# A nanobody against an XRE family transcriptional regulator

The helical site on this bacterial XRE family transcriptional regulator posed a mixed chemical problem. Acidic side chains and an arginine lay among small hydrophobic patches, so a binder had to cover nonpolar surface without stranding charges away from water or a partner. All structures and binding changes described here were predicted by computation, not measured.

Target sequence: MPMFDALIEARVEAGLTQAQVAERMGTKAPAVARLESALVTGKHSPSIATLQKYAAAVGKRVELRFV

Starting nanobody: QVQLQESGGGLVAAGGSLRLSCAASGNTFNIRKMGWYRQAPGKERELVASIYNDGDTQYADSVKGRFTISRDNAKNTVYLAMASLKPEDTAVYYCAALARNPYFGRGGPDPFELYWGQGTQVTVSS

The predicted pose of the binder on its target:
Amino acid sequence: MPMFDALIEARVEAGLTQAQVAERMGTKAPAVARLESALVTGKHSPSIATLQKYAAAVGKRVELRFV
Amino acid sequence: QVQLQESGGGLVAAGGSLRLSCAASGNTFNIRKMGWYRQAPGKERELVASIYNDGDTQYADSVKGRFTISRDNAKNTVYLAMASLKPEDTAVYYCAALARNPYFGRGGPDPFELYWGQGTQVTVSS
């Protein structure tokens, strides 16, 4: 899951906690923790909208390409 | 759990070169990426260059073509070769290592951990 790991890496590199990201997303810290677990483990796929909200919260943008 | 030891900073004339080194020790198995950040007085810390375990690299636009990041996996050491140095490159340079948290899912919610060196001063005189 290199793309998904890169989003979490961006949060960590920006010095943001899961709680700070949650505030930016309009949710709670446990929801961000579950989201990051899903991103790392691959057990559940988040919606594109959720990925875009997370990316914006960490200063990134998700672009989708169909090849 | 990861210690980072930087070396190679100093004073250099504009147009000169320096090579920074950062050796990682401790629990290095989980390191996925290492890199260099810098912070000039009154400015925010910025990424300079990073390198993944697989060799993929990233560079800030301001250093492309002048700086090269490389690594020696056997020594857990990354290098930043800095050429054509400018006064604007003056900053404290920090080594950073991004590691997968081995206890993620076993009591810790954070998948990654970021480790920092103590910083080394690079000063480029006019």

Numbering runs sequentially along each chain, not by an antibody scheme.

At the start, the binder's Arg32 and Lys33, in the CDR1 loop, and Arg100, in CDR3, formed salt bridges along the target's acidic stretch of Asp5, Glu9 and Glu13. CDR2 reached Glu9 through Tyr52. CDR3 also supplied the hydrophobic packing, and its Asp110 paired with the target's Arg11.

Every swap was made in the binder, and each candidate was built on and compared with the best design so far.

## Tyrosine 52 to phenylalanine, phenylalanine 104 to proline, leucine 114 to phenylalanine

This candidate was a poorer predicted binder and could not be placed reliably on the target. Binder Tyr52 lost the hydroxyl that had hydrogen-bonded to target Glu9. In CDR3, proline replaced a ring lying against target Ser37 and Val40, and position 114 grew bulkier beside Val12 and Glu13. No single swap could be blamed.

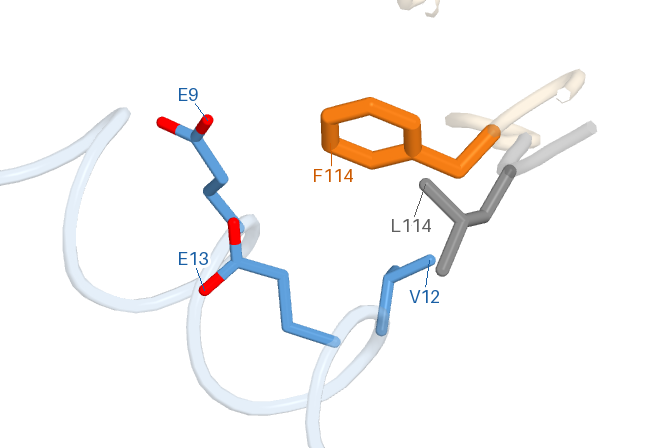
Leucine 114 to phenylalanine near target Glu9, Val12 and Glu13, with the old side chain gray, the new one orange and target residues blue. Throughout, dashed lines are the polar contacts of just the one model drawn; the text counts only contacts that most of the models share.

## Tyrosine 52 to histidine, aspartate 110 to methionine

The modelled interaction got weaker, and no dependable arrangement emerged. Binder Tyr52 had bonded to target Glu9, while Asp110 had paired with Arg11 despite sitting near the like-charged Glu36. Methionine would relieve that repulsion but could not keep the salt bridge.

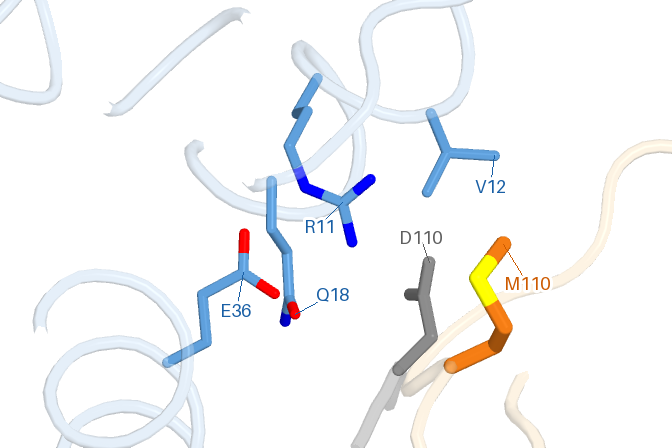
Aspartate 110 to methionine near target Arg11, Val12, Gln18 and Glu36.

## Tyrosine 52 to histidine

Alone, this swap was predicted to be harmless, though without enough benefit to be kept. The shorter histidine only grazed target Glu9, while binder Lys33 gained packing against Glu13 and Leu114 lost it. The tyrosine's hydrogen bond thus seemed dispensable, pointing to methionine 110 as the previous candidate's likely problem.

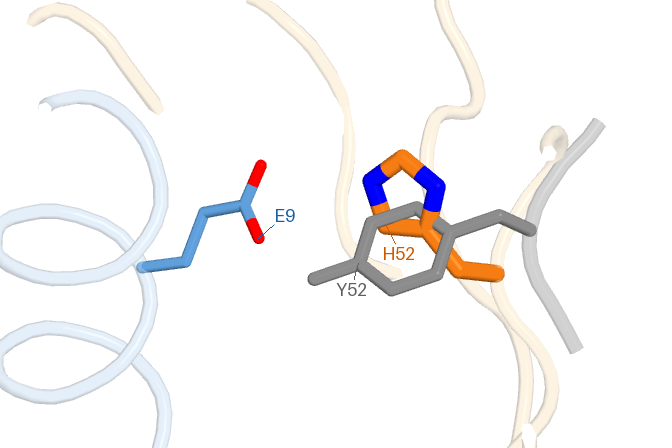
Tyrosine 52 to histidine beside target Glu9.

## Tyrosine 52 to arginine, glutamate 113 to valine

This candidate was predicted to bind more tightly and became the best design so far. Arg52 replaced the hydrogen bond to target Glu9 with a salt bridge, as binder Lys33 gave up its own. Val113 in CDR3, like the glutamate, merely brushed target Val12. Binder Leu98 took over packing on Glu13 from Leu114, and Asp110 gained a hydrogen bond to target Gln18.

Both swaps made the binder more positive, which plausibly suited this acidic surface, but neither was tested alone.

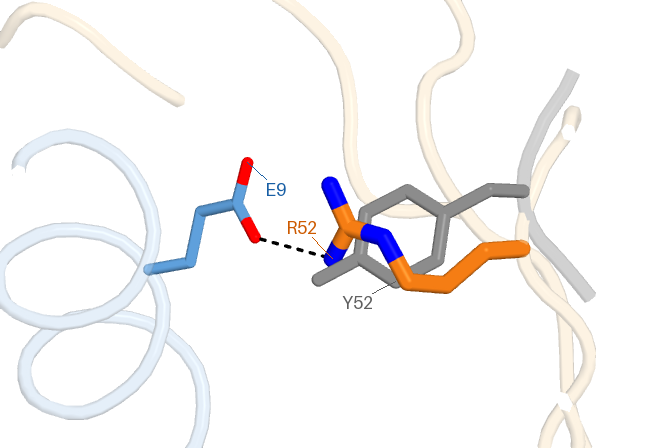
Tyrosine 52 to arginine beside target Glu9.

## Leucine 114 to histidine

The result was a much poorer predicted binder, with no trustworthy placement. Binder Leu114 had only skimmed target Val12 and Glu13, so its contacts did not explain the size of the loss. Perhaps a polar ring sat badly beside the valine or disturbed CDR3.

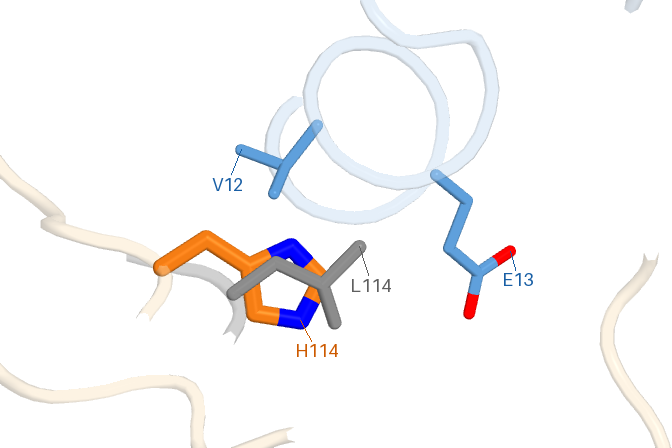
Leucine 114 to histidine near target Val12 and Glu13.

## Aspartate 110 to tyrosine

This swap was predicted to be very harmful, leaving the complex unsettled. Binder Asp110 had held target Arg11 by a salt bridge and Gln18 by a hydrogen bond. Like methionine, tyrosine was larger and uncharged, suggesting that the ion pair was worth more than relief from Glu36.

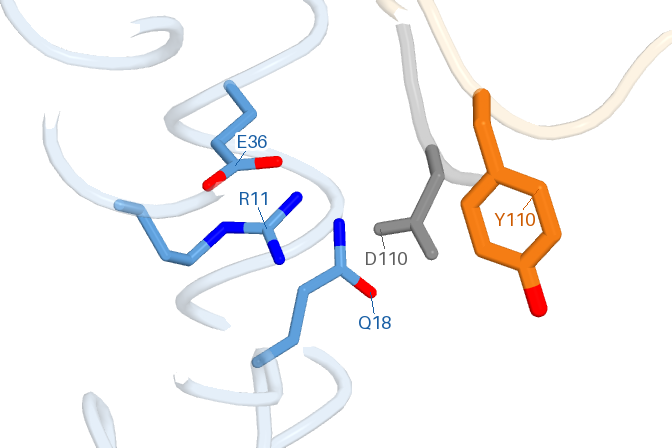
Aspartate 110 to tyrosine near target Arg11, Gln18 and Glu36.

## Leucine 98 to phenylalanine

Predicted binding was weaker. The new CDR3 ring kept leucine's packing on target Glu9 and Val12 but not Glu13. Binder Lys33 replaced Arg32 in pairing with Glu9, Phe112 traded Glu9 for Val40, and Asp110 lost its bond to Gln18. The extra bulk may have displaced neighbours that already fitted.

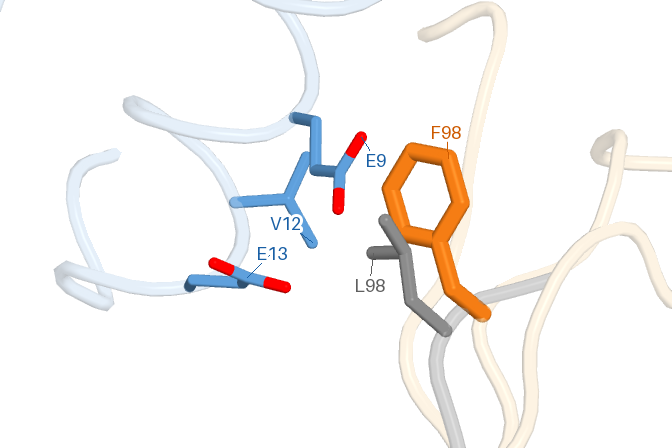
Leucine 98 to phenylalanine near target Glu9, Val12 and Glu13.

## Phenylalanine 104 to serine

The modelled interaction weakened. Binder Phe104 had rested on target Ser37 and Val40, whereas serine scarcely reached Val40. The links from binder Arg32 to Glu9 and from Asp110 to Gln18 also disappeared. A small polar group probably left this patch uncovered and loosened the wider fit.

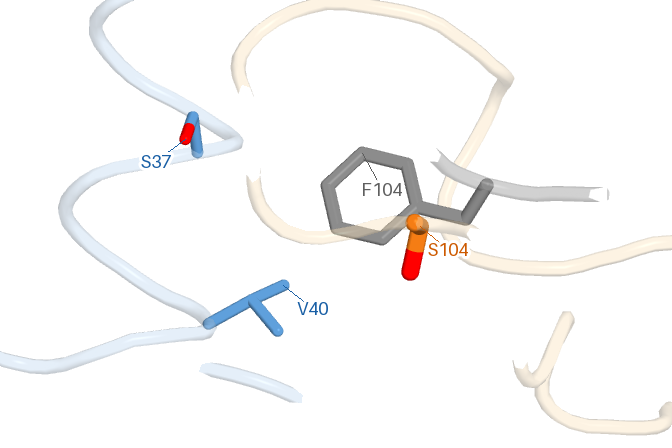
Phenylalanine 104 to serine near target Ser37 and Val40.

## Phenylalanine 104 to tyrosine, phenylalanine 112 to tryptophan, leucine 114 to valine

This candidate was predicted to bind far more weakly, and its position on the target was uncertain. Binder Phe112 had nestled against target Asp5, Ile8 and Glu9, where tryptophan might not fit. Tyr104 brought a hydroxyl to the Ser37 and Val40 patch, and Val114 shortened a marginal contact. Their separate effects were unknown.

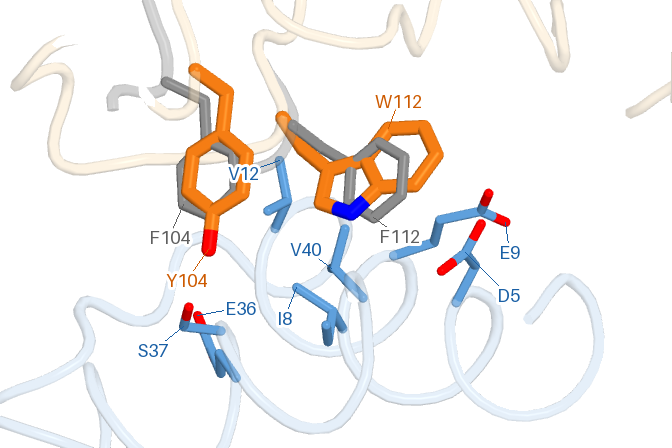
Phenylalanine 112 to tryptophan and phenylalanine 104 to tyrosine, laid onto the earlier design's pose, near target Asp5, Ile8, Glu9, Ser37 and Val40.

## Proline 111 to asparagine

The modelled interaction got much weaker, with no convincing bound arrangement. Binder Pro111 had sat against target Ile8 and Val40. Asparagine probably put a polar amide on that greasy surface while removing the ring that stiffened CDR3.

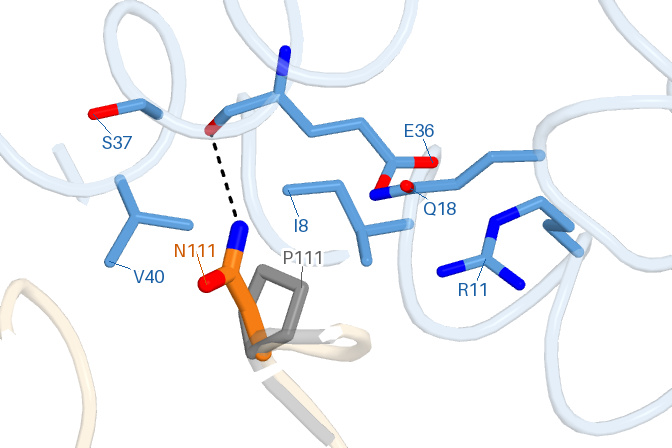
Proline 111 to asparagine near target Ile8, Glu36, Ser37 and Val40.

## Arginine 52 to serine, leucine 114 to tyrosine

Together these swaps were predicted to be very harmful, and the binder found no reliable seat. Serine could not reproduce Arg52's salt bridge to target Glu9, and tyrosine put another ring beside Val12 and Glu13. Either could have contributed.

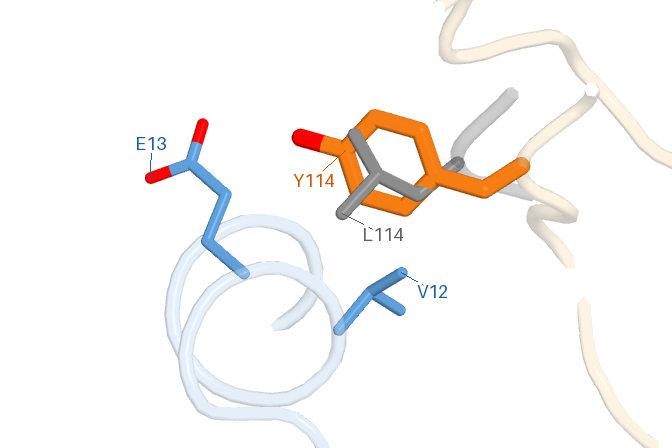
Leucine 114 to tyrosine near target Val12 and Glu13.

## Arginine 32 to glycine, arginine 52 to threonine, aspartate 110 to glycine

This was a far poorer predicted binder, again without a credible placement. It removed the charges that had linked binder Arg32 to target Asp5 and Glu9, Arg52 to Glu9, and Asp110 to Arg11. The combined loss suggested that ion pairing mattered, without showing which pair mattered most.

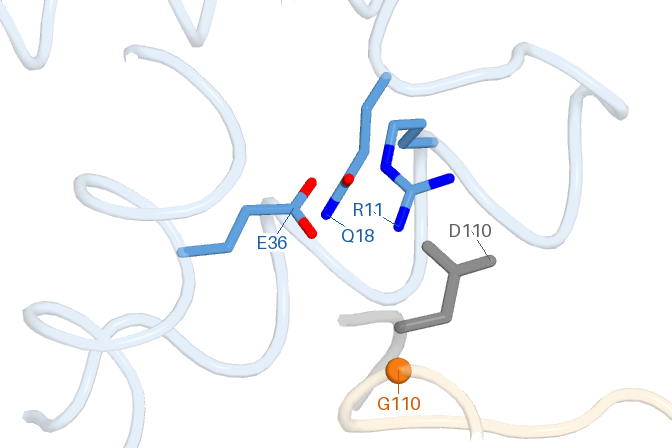
Aspartate 110 to glycine near target Arg11, Gln18 and Glu36.

## Aspartate 110 to glutamate

This swap was predicted to be helpful and was carried forward. Glu110 kept the salt bridge to target Arg11, stayed near Glu36 and lacked aspartate's hydrogen bond to Gln18. The contacts alone did not explain the gain, though the longer side chain may have met Arg11 with less strain.

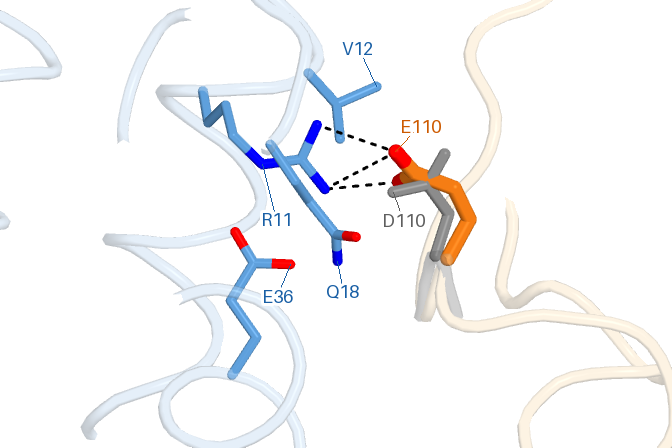
Aspartate 110 to glutamate near target Arg11, Val12, Gln18 and Glu36.

## Leucine 98 to histidine

The candidate was predicted to bind much more weakly. Binder Leu98 had by now been packing on target Glu9 and Val12, and histidine left Val12 for Glu13. The binder's framework Tyr37 gained a hydrogen bond to Glu13, but Arg32 lost its salt bridges to Asp5 and Glu9. As with phenylalanine, a ring here appeared to unsettle the neighbouring charges.

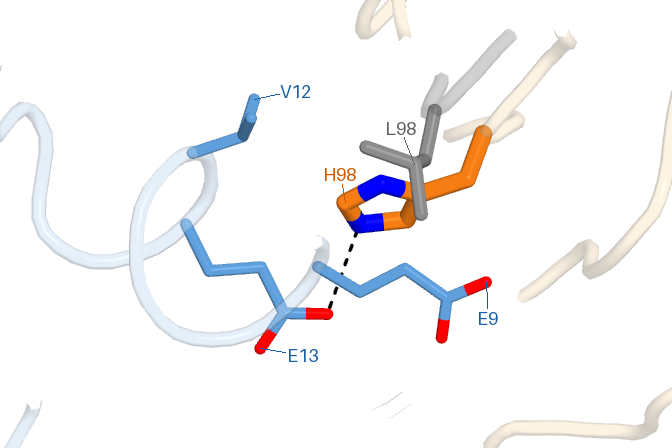
Leucine 98 to histidine near target Glu9, Val12 and Glu13.

## Arginine 100 to tyrosine, leucine 114 to valine

This pair gave a poorer predicted binder. Binder Arg100 had by then only lightly touched target Asp5 and Val40, and tyrosine made no lasting contact. Val114 preserved leucine's packing on Val12, but Arg32 lost its salt bridge to Glu9. Removing positive charge near the acidic stretch was a possible cause, though neither swap was isolated.

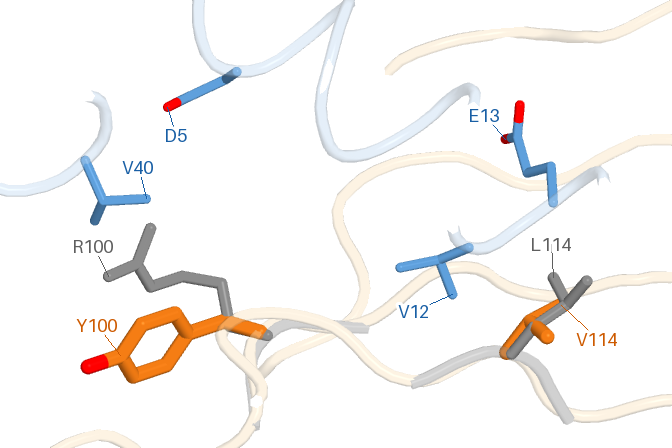
Leucine 114 to valine and arginine 100 to tyrosine near target Asp5, Val12, Glu13 and Val40.

## Phenylalanine 29 to serine, aspartate 56 to serine, glycine 108 to asparagine

The modelled interaction got stronger, making this the best design so far. These positions, in CDR1, CDR2 and CDR3 respectively, had no steady target contact before or after, and binder Pro109 even lost packing on target Gln18. Contacts therefore offered no explanation. Altered loop shape or one fewer negative charge may have helped.

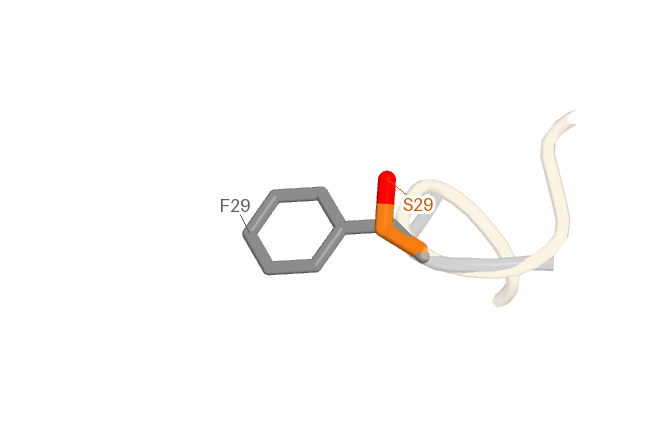
Phenylalanine 29 to serine, with no target residue close enough to be drawn.

## Glutamine 58 to glutamate, leucine 114 to methionine

These swaps were predicted to be harmless but left binding about the same, and were not kept. Position 58 in CDR2 remained without a steady contact. Met114 packed against target Glu13, which leucine had only grazed, suggesting that a flexible nonpolar chain could be accommodated there.

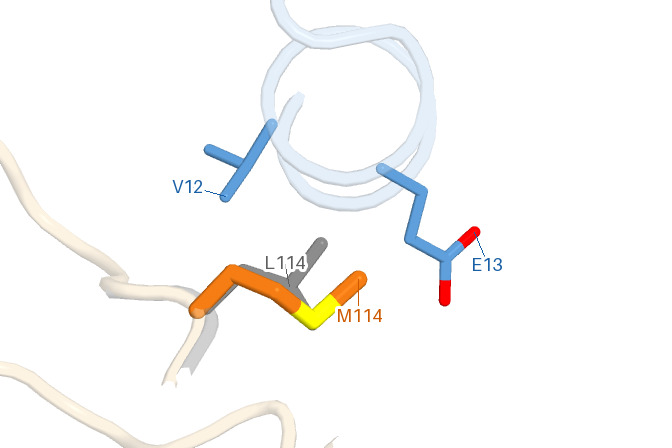
Leucine 114 to methionine near target Val12 and Glu13.

## The resulting design

The best design overall carried Ser29, Arg52, Ser56, Asn108, Glu110 and Val113. It was predicted to bind far more tightly than the starting nanobody, although its modelled interface was only moderately certain.

Final sequence: QVQLQESGGGLVAAGGSLRLSCAASGNTSNIRKMGWYRQAPGKERELVASIRNDGSTQYADSVKGRFTISRDNAKNTVYLAMASLKPEDTAVYYCAALARNPYFGRGNPEPFVLYWGQGTQVTVSS

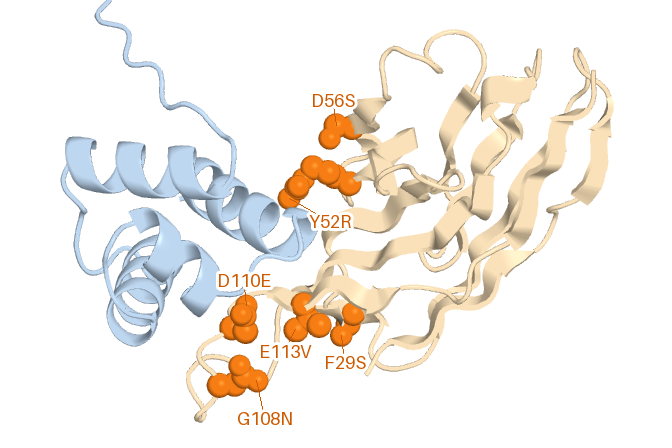
The final complex, with the target pale blue, the binder pale orange and side chains that differ from the start as orange spheres.

## What this target wants from a binder

The predictions favored positive side chains along the target's acidic stretch: binder Arg32 against Asp5 and Glu9, Lys33 against Glu13, and Arg52 against Glu9. At binder position 110 they favored an acid, preferably glutamate, to meet target Arg11 despite the nearby Glu36. The backbone of binder Pro109 added a hydrogen bond to target Gln18.

They also favored keeping CDR3's nonpolar side chains: Leu98 on target Glu9 and Val12, Phe104 on Ser37 and Val40, Pro111 on Ile8 and Val40, and Phe112 on Asp5, Ile8 and Glu9. Leucine or methionine suited position 114.

The modelled results argued against rings at binder position 98, polar replacements at 104 and 111, and loss of the charge at 110. Histidine at 114 was also disfavored, as were the other rings tried there, though those were tested only alongside other swaps.